The starting design is an antibody Fv set against a RelE/ParE family toxin of a type II toxin-antitoxin system from the Terrabacteria group. All structures and binding effects here are inferred by computation, not observed.

Target: MIVPKSVARDLKKLPRGDIARLFGTLESLASDPRPPGCVKLKTKDLGEYRVRVGSYRILYDIDDGELAVAIIAVKRRAEDTYKK

Starting design, numbered sequentially along each chain: VH: QVQLVQSGAEVKKPGSSVKVSCKASGGSISLYIISWVRQAPGQGLEWMGWIIPLLDDTNYAQKFQGRVIITADESSNTAYMELNSLKSEDTAVYYCAKDALGGITDPDNGGGNEFDIWGQGTMVTVSS VL: DIVLTQTPLSLPVSLGDQASISCRSSQSVVDSDGDDLLHWYLQKPGQSPKLLIYKASNRYSGVPDRFSGSGSGTDFTLKISRVEAEDLGVYFCSQDDKEGRTTFGAGTKLELK

Computed backbone of the complex, before any changes:
Amino acid sequence: MIVPKSVARDLKKLPRGDIARLFGTLESLASDPRPPGCVKLKTKDLGEYRVRVGSYRILYDIDDGELAVAIIAVKRRAEDTYKK
Amino acid sequence: QVQLVQSGAEVKKPGSSVKVSCKASGGSISLYIISWVRQAPGQGLEWMGWIIPLLDDTNYAQKFQGRVIITADESSNTAYMELNSLKSEDTAVYYCAKDALGGITDPDNGGGNEFDIWGQGTMVTVSS
Amino acid sequence: DIVLTQTPLSLPVSLGDQASISCRSSQSVVDSDGDDLLHWYLQKPGQSPKLLIYKASNRYSGVPDRFSGSGSGTDFTLKISRVEAEDLGVYFCSQDDKEGRTTFGAGTKLELK
Repeated sequence: MIVPKSVARDLKKLPRGDIARLFGTLESLASDPRPPGCVKLKTKDLGEYRVRVGSYRILYDIDDGELAVAIIAVKRRAEDTYKK
Repeated sequence: QVQLVQSGAEVKKPGSSVKVSCKASGGSISLYIISWVRQAPGQGLEWMGWIIPLLDDTNYAQKFQGRVIITADESSNTAYMELNSLKSEDTAVYYCAKDALGGITDPDNGGGNEFDIWGQGTMVTVSS
Repeated sequence: DIVLTQTPLSLPVSLGDQASISCRSSQSVVDSDGDDLLHWYLQKPGQSPKLLIYKASNRYSGVPDRFSGSGSGTDFTLKISRVEAEDLGVYFCSQDDKEGRTTFGAGTKLELK
């Protein structure tokens, strides 16, 4: 799993409980990069895939050749932006 | 299963330092939050601090600030706690412990210092 | 600093008794999500502590349903509906502050009378 320094910096600003929940999801993605509830996105600017974790979403790419997951962003969910 | 295995017992003189290791197996320490907790003989539990290795972030209890250094080596999957300027009052069993993490299927699990996995403990005896 | 006060410090029981252990916090332990960041551990003789209850009332995986946690804010209770021999040991409550720092109560020793 690849976590860019910018993502690590953003995670460091979050409440400890949210970090722990996000880390649990990151660990799950490392073993199963296409879990139930993942969404393949149409726009690569947002990453190839998204999963939701509470009030956050994780945007990531999958490299099946390298068996690797690259984290693109961890963002707070915009209020109802992606429900439509 | 995740396991935390600690280094062996140590006997130290006052004024010296000790460095206890905590090796993780069954998972990557990079994705953990590792705390160190000690227990003097016949006494209760005392939290010393934590490390989040992926974020290179530490937090220390005020009592230990300036004497404790918590580090991690991701290549060996091992966390360390170093306690300096040892006193007889530092005689204790030292534990490493991992926070429970949430997940996609249980996003409500985790969120505090819920220590779900503990090392076996390391006895450190400080005597002249 | 948040202080956790456990009562009683020693609780003698017979097997099959109901047991009740109190943990009182000097300040509220509620986080910004409304969760009570108060947890319970059992330490059996010669063993590491084990998590029993997290966030006041949630049983950790594998913990028998005879253990229950209750309370909110500053007043918390751990109950054991029918004490078994494997339940003997020292029970600790813990809390997490907003800085992510942990403190423990002094412990309650559950022992045979």

The Fv sits mainly on the target helix running from Arg16 to Ser28. Heavy Ile52, Leu54, Leu55 and Leu101 surround target Phe23, with Leu55 reaching a neighbouring helix. Heavy Asp99 forms a salt bridge with target Arg16, and light Asp33 forms one with target Arg21.

## Design 1

In heavy Y32P + L54Y + L101Y, the original Tyr32 grazes target Phe23 and Glu27, Leu54 packs against Val3 and Phe23, and Leu101 against Ala20, Phe23 and Gly24. The design is a poorer predicted binder, with no reliable pose. The tyrosines may crowd Phe23, or proline may distort CDR-H1.

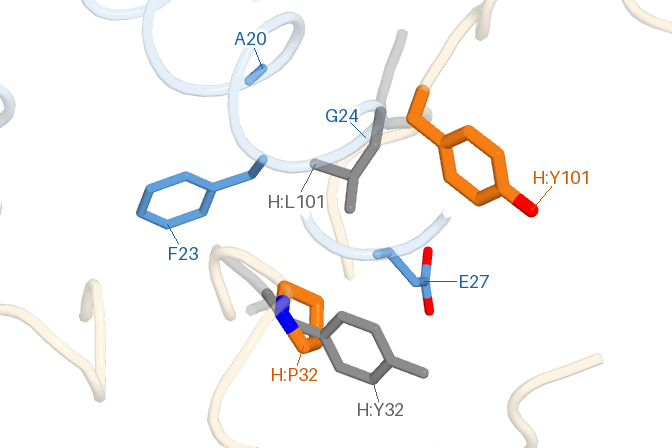
Heavy L101Y and Y32P on the earlier pose near target Ala20, Phe23, Gly24 and Glu27, with old side chains gray, new ones orange and target residues blue. Each close-up shows one of several predicted models, with close polar atoms joined by dashes; only those that persist from model to model count as bonds in the text.

## Design 2

Heavy Y32D alone replaces the tyrosine bordering target Phe23 and Glu27. The predicted effect is strongly negative, and the pose becomes uncertain. Aspartate plausibly repels Glu27.

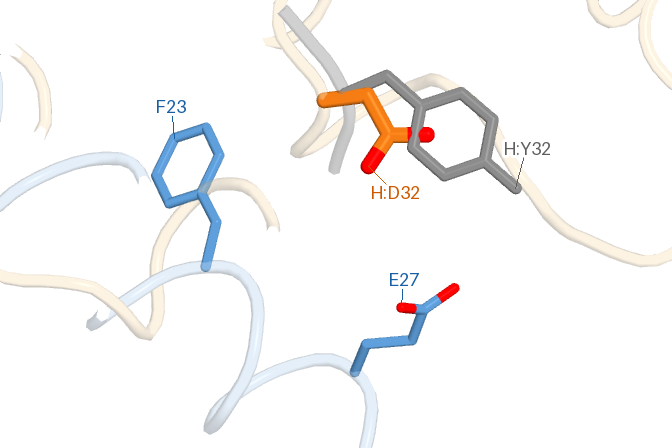
Heavy Y32D on the earlier pose, beside target Phe23 and Glu27.

## Design 3

Heavy G103T + D108G alters CDR-H3, where Gly103 skims target Arg21, Gly24 and Thr25, and Asp108 makes no lasting contact. The pair is predicted to weaken binding. No dependable pose emerges, though exchanging glycines could reshape the loop.

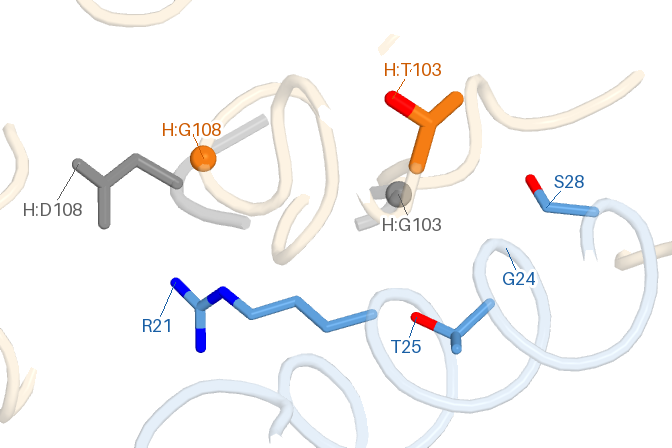
Heavy G103T and D108G with target Arg21, Gly24, Thr25 and Ser28.

## Design 4

Heavy G27F + I104L replaces a glycine just touching target Glu27 and an isoleucine resting on Thr25 and Pro35. The result is a poorer predicted binder whose placement is unresolved. Either added bulk or altered branching could be responsible.

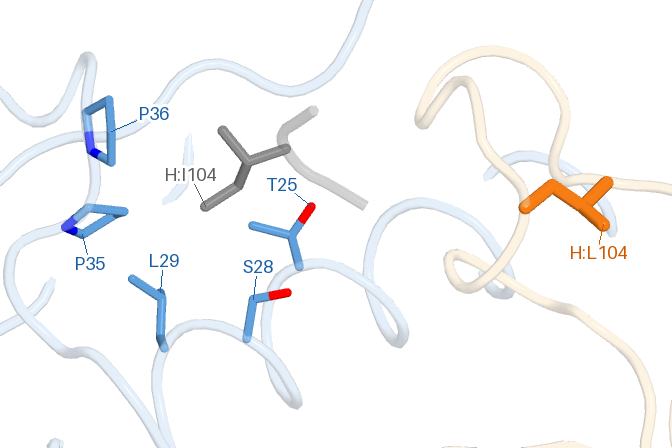
Heavy I104L on the earlier pose, near target Thr25, Ser28 and Pro35.

## Design 5

Heavy D108S + light G100D changes an aspartate without steady target contact and a CDR-L3 glycine that brushes target Arg16. The predicted effect is positive, and both replacements are carried forward. Ser108 stays off the target, while Asp100 packs against Arg16. An acid beside arginine is a plausible benefit, although neither replacement is tested alone.

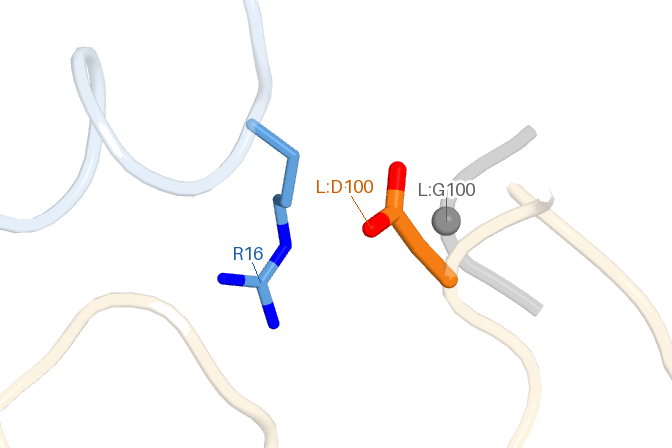
Light G100D beside target Arg16.

## Design 6

Heavy I33Q replaces an isoleucine lying against target Arg16 and Ala20. Compared with Design 5, the best design so far, it is predicted to weaken binding. Gln33 hydrogen-bonds to Arg16 and light Asp100 gains a salt bridge there, but light Asp33 loses its bridge to Arg21. The new polar contacts apparently cannot repay that loss and the missing nonpolar packing.

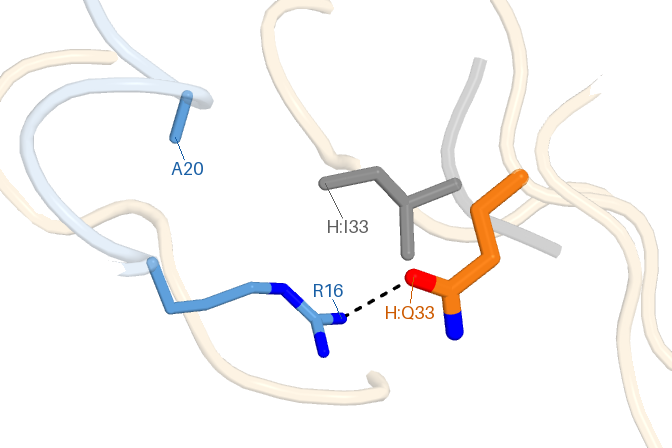
Heavy I33Q with target Arg16 and Ala20.

## Design 7

Heavy L31K + Y32M changes Leu31, which packs against target Leu26 and Glu27, and the lightly engaged Tyr32. This is a much poorer predicted binder, lacking a trustworthy pose. Lysine might pair with Glu27 but could suit Leu26 badly; methionine's share is unknown.

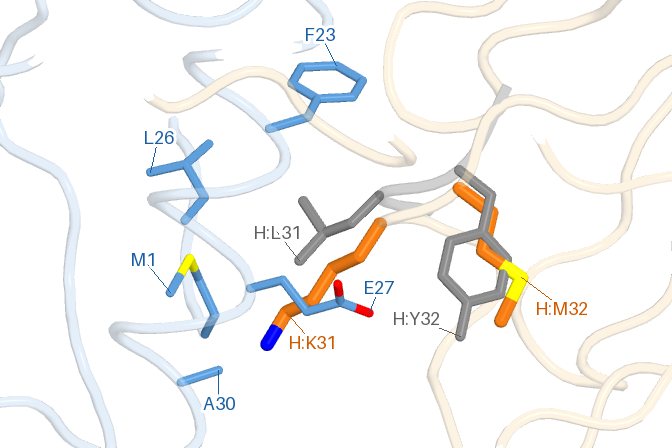
Heavy L31K and Y32M on the earlier pose, near target Phe23, Leu26 and Glu27.

## Design 8

In heavy I52F + G103N + I104T, Ile52 initially contacts target Phe23, Gly103 skims Arg21, Gly24 and Thr25, and Ile104 covers Thr25 and Pro35. Together they are predicted to weaken binding greatly. With no reliable pose, crowding at Phe23 and reduced cover of Pro35 remain conjectures.

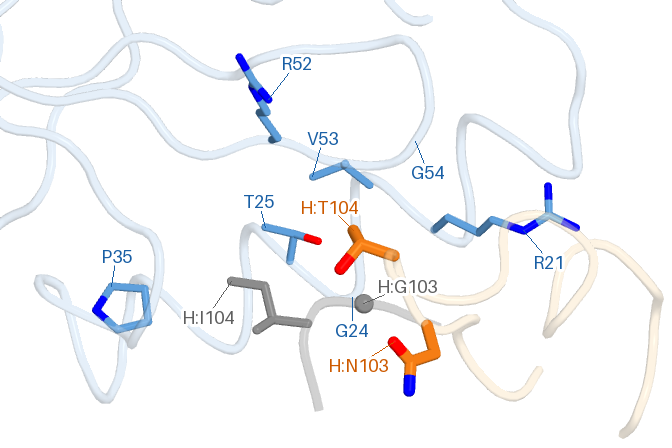
Heavy I104T and G103N on the earlier pose, near target Arg21, Gly24, Thr25 and Pro35.

## Design 9

Heavy L101N puts an amide in place of a leucine packed against target Ala20, Phe23 and Gly24. The design is a much better predicted binder and becomes the best design so far. Asn101 keeps the Ala20 and Gly24 contacts. Heavy Leu31 now reaches Phe23, and heavy Ile33 and Ile52 reach Ile19, although heavy Asn113 loses its hydrogen bond to Arg16. The smaller side chain may let its hydrophobic neighbours settle closer.

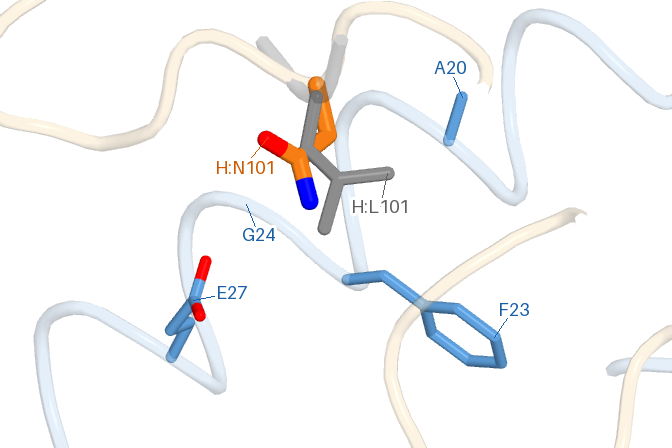
Heavy L101N with target Ala20, Phe23, Gly24 and Glu27.

## Design 10

Heavy G103H + heavy G110S + light D36S replaces a glycine grazing target Gly24, Thr25 and Ser28, another grazing Arg21, and an aspartate with no stable contact. The combination is predicted to strengthen binding, and all three are kept.

Of the new residues, only Ser110 touches the target, lightly. Heavy Asn101 trades Ala20 for Phe23 and hydrogen-bonds to Glu27, while heavy Gly102 forms a backbone-to-backbone hydrogen bond with Ala20. Heavy Tyr32 loses a hydrogen bond to Glu27, and heavy Asn113 stops packing on Arg16. The benefit seems indirect, perhaps through repositioning of CDR-H3, and cannot be assigned to one replacement.

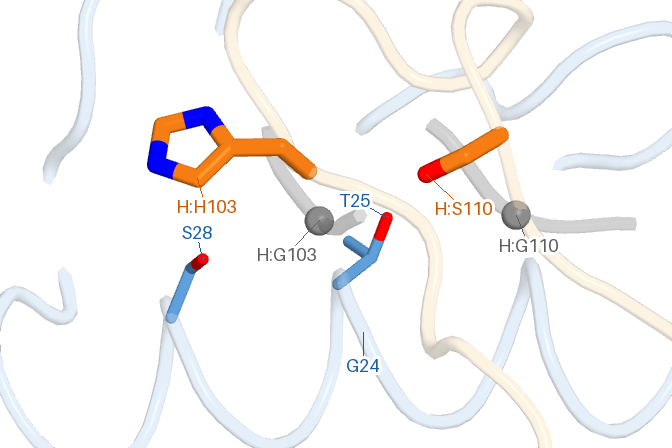
Heavy G103H and G110S with target Gly24, Thr25 and Ser28.

## Design 11

Heavy N113G removes a side chain in marginal contact with target Arg16 and Gly17. The predicted effect is neutral, so Design 10 stands. Gly113 still brushes Arg16, while heavy Trp50 and light Asp96 lose their contacts with it. The arginine's other partners may suffice.

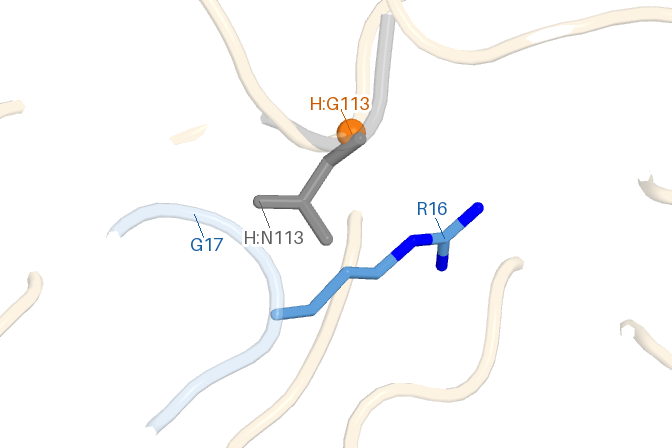
Heavy N113G near target Arg16 and Gly17.

## Design 12

Heavy L31Y + heavy D99Q + light D33Q replaces the leucine on target Phe23, Leu26 and Glu27, and the aspartates bridging to Arg16 and Arg21, respectively. The predicted effect is negative.

Tyr31 reaches target Met1 but leaves Phe23, and heavy Asn101 loses Phe23 and Glu27. Gln99 packs against and hydrogen-bonds to Arg16. Light Gln33 makes only glancing contacts, and light Asp31 takes over the Arg21 bridge. Lost charge pairing at Arg16 and looser packing at Phe23 could both contribute.

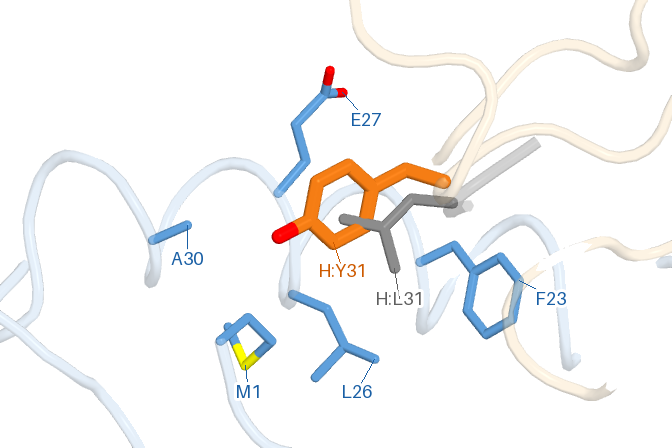
Heavy L31Y with target Met1, Phe23, Leu26 and Glu27.

## Design 13

Heavy Y32Q revisits the tyrosine at the edge of target Phe23 and Glu27. Predicted binding is essentially unchanged, and the replacement is not kept. Gln32 hydrogen-bonds to Glu27. Its tolerance suggests that the ring is dispensable and that aspartate's charge was the problem in Design 2.

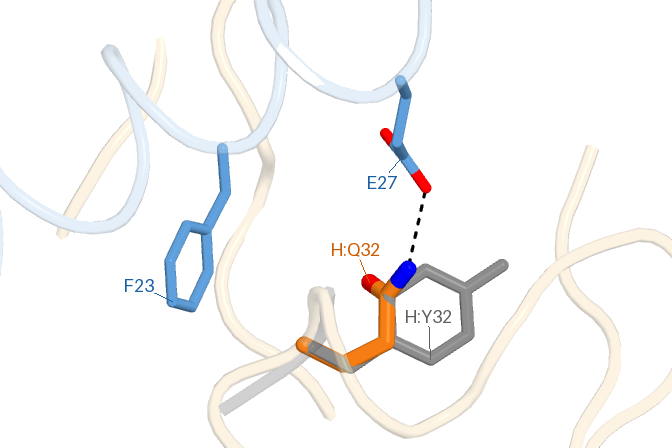
Heavy Y32Q beside target Phe23 and Glu27.

## Design 14

Heavy F115V shrinks a residue that scarcely meets target Arg16. The design is a comparable predicted binder and is not adopted. Valine makes the same faint contact, so the ring probably adds little to the interface.

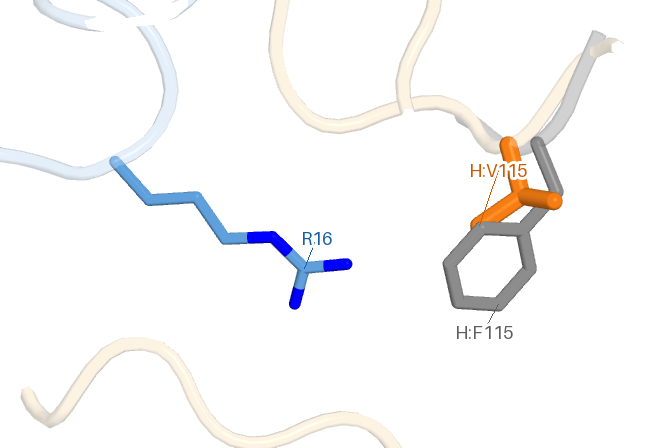
Heavy F115V near target Arg16.

## Design 15

Heavy I33A shortens the isoleucine now packed against target Arg16 and Ile19. It is predicted to weaken binding sharply, leaving the pose uncertain. Taken with the glutamine result, this suggests that the position needs both bulk and nonpolar character.

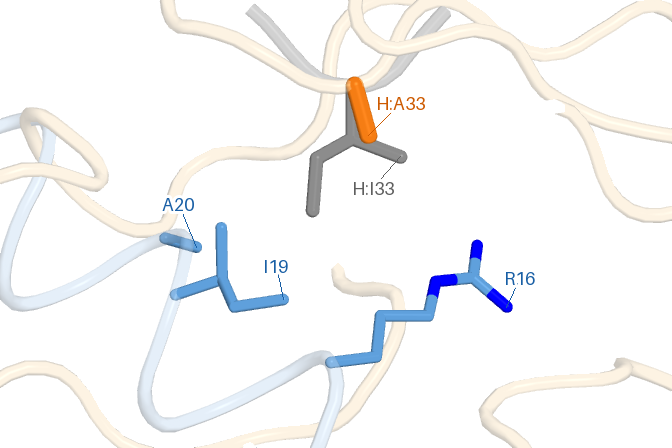
Heavy I33A on the earlier pose, with target Arg16, Ile19 and Ala20.

## Design 16

Heavy Y32Q + T105G replaces the tyrosine skirting target Phe23 and Glu27, and a threonine without persistent contact. The predicted effect is negligible, and neither is kept. Gln32 again hydrogen-bonds to Glu27, while Gly105 stays clear of the target, consistent with two tolerated changes at the periphery.

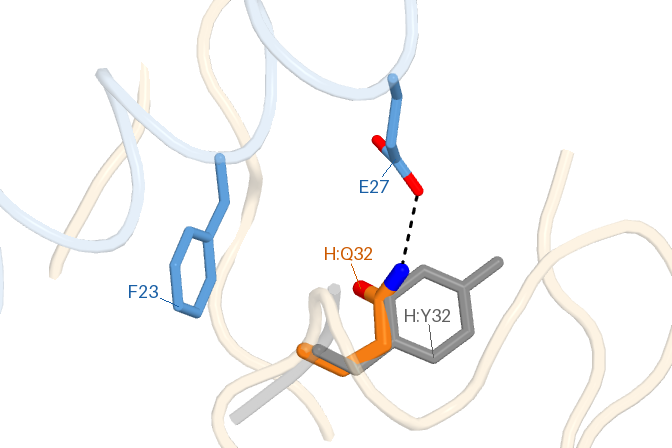
Heavy Y32Q with target Phe23 and Glu27.

## The final design and what the predictions favor

Design 10 is the best overall, a much better predicted binder than the start, with a confidently modelled interface. It carries heavy L101N + G103H + D108S + G110S and light D36S + G100D.

Final design: VH: QVQLVQSGAEVKKPGSSVKVSCKASGGSISLYIISWVRQAPGQGLEWMGWIIPLLDDTNYAQKFQGRVIITADESSNTAYMELNSLKSEDTAVYYCAKDANGHITDPSNSGGNEFDIWGQGTMVTVSS VL: DIVLTQTPLSLPVSLGDQASISCRSSQSVVDSDGDSLLHWYLQKPGQSPKLLIYKASNRYSGVPDRFSGSGSGTDFTLKISRVEAEDLGVYFCSQDDKEDRTTFGAGTKLELK

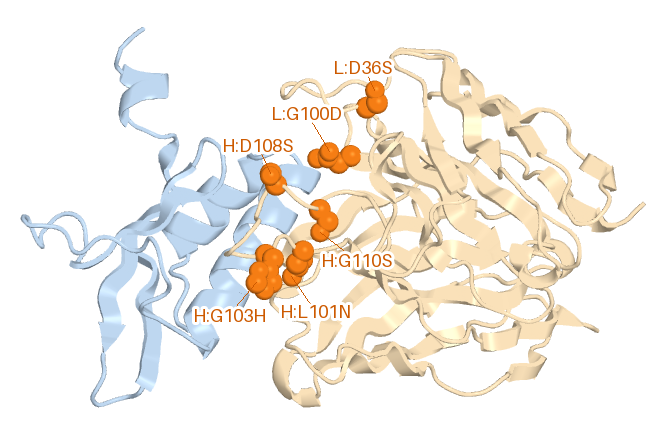
The final complex, with the target pale blue, the binder pale orange and side chains differing from the start as orange spheres.

The predictions favor aliphatic side chains at heavy 31, 33, 52, 54 and 55, covering the target patch around Ile19, Phe23 and Leu26, with heavy Ile104 on Thr25 and Pro35. Only Ile33 among these is tested alone. At heavy 101 they favor the small, polar asparagine, which ultimately bonds to target Glu27 while the adjacent Gly102 backbone meets Ala20.

Target Arg16 is held by acidic and hydrogen-bonding partners: heavy Asp99 and Ser35, and light Asp96, Asp100 and Thr102, with heavy Trp50 packed alongside. Light Asp33 pairs with target Arg21.

The clearest things to avoid are an acid at heavy 32 and a small or polar residue at heavy 33. Larger aromatics around target Phe23 and neutralized salt-bridge partners also appear unfavorable, though only combined replacements support this. An added hydrogen bond does not by itself ensure stronger predicted binding.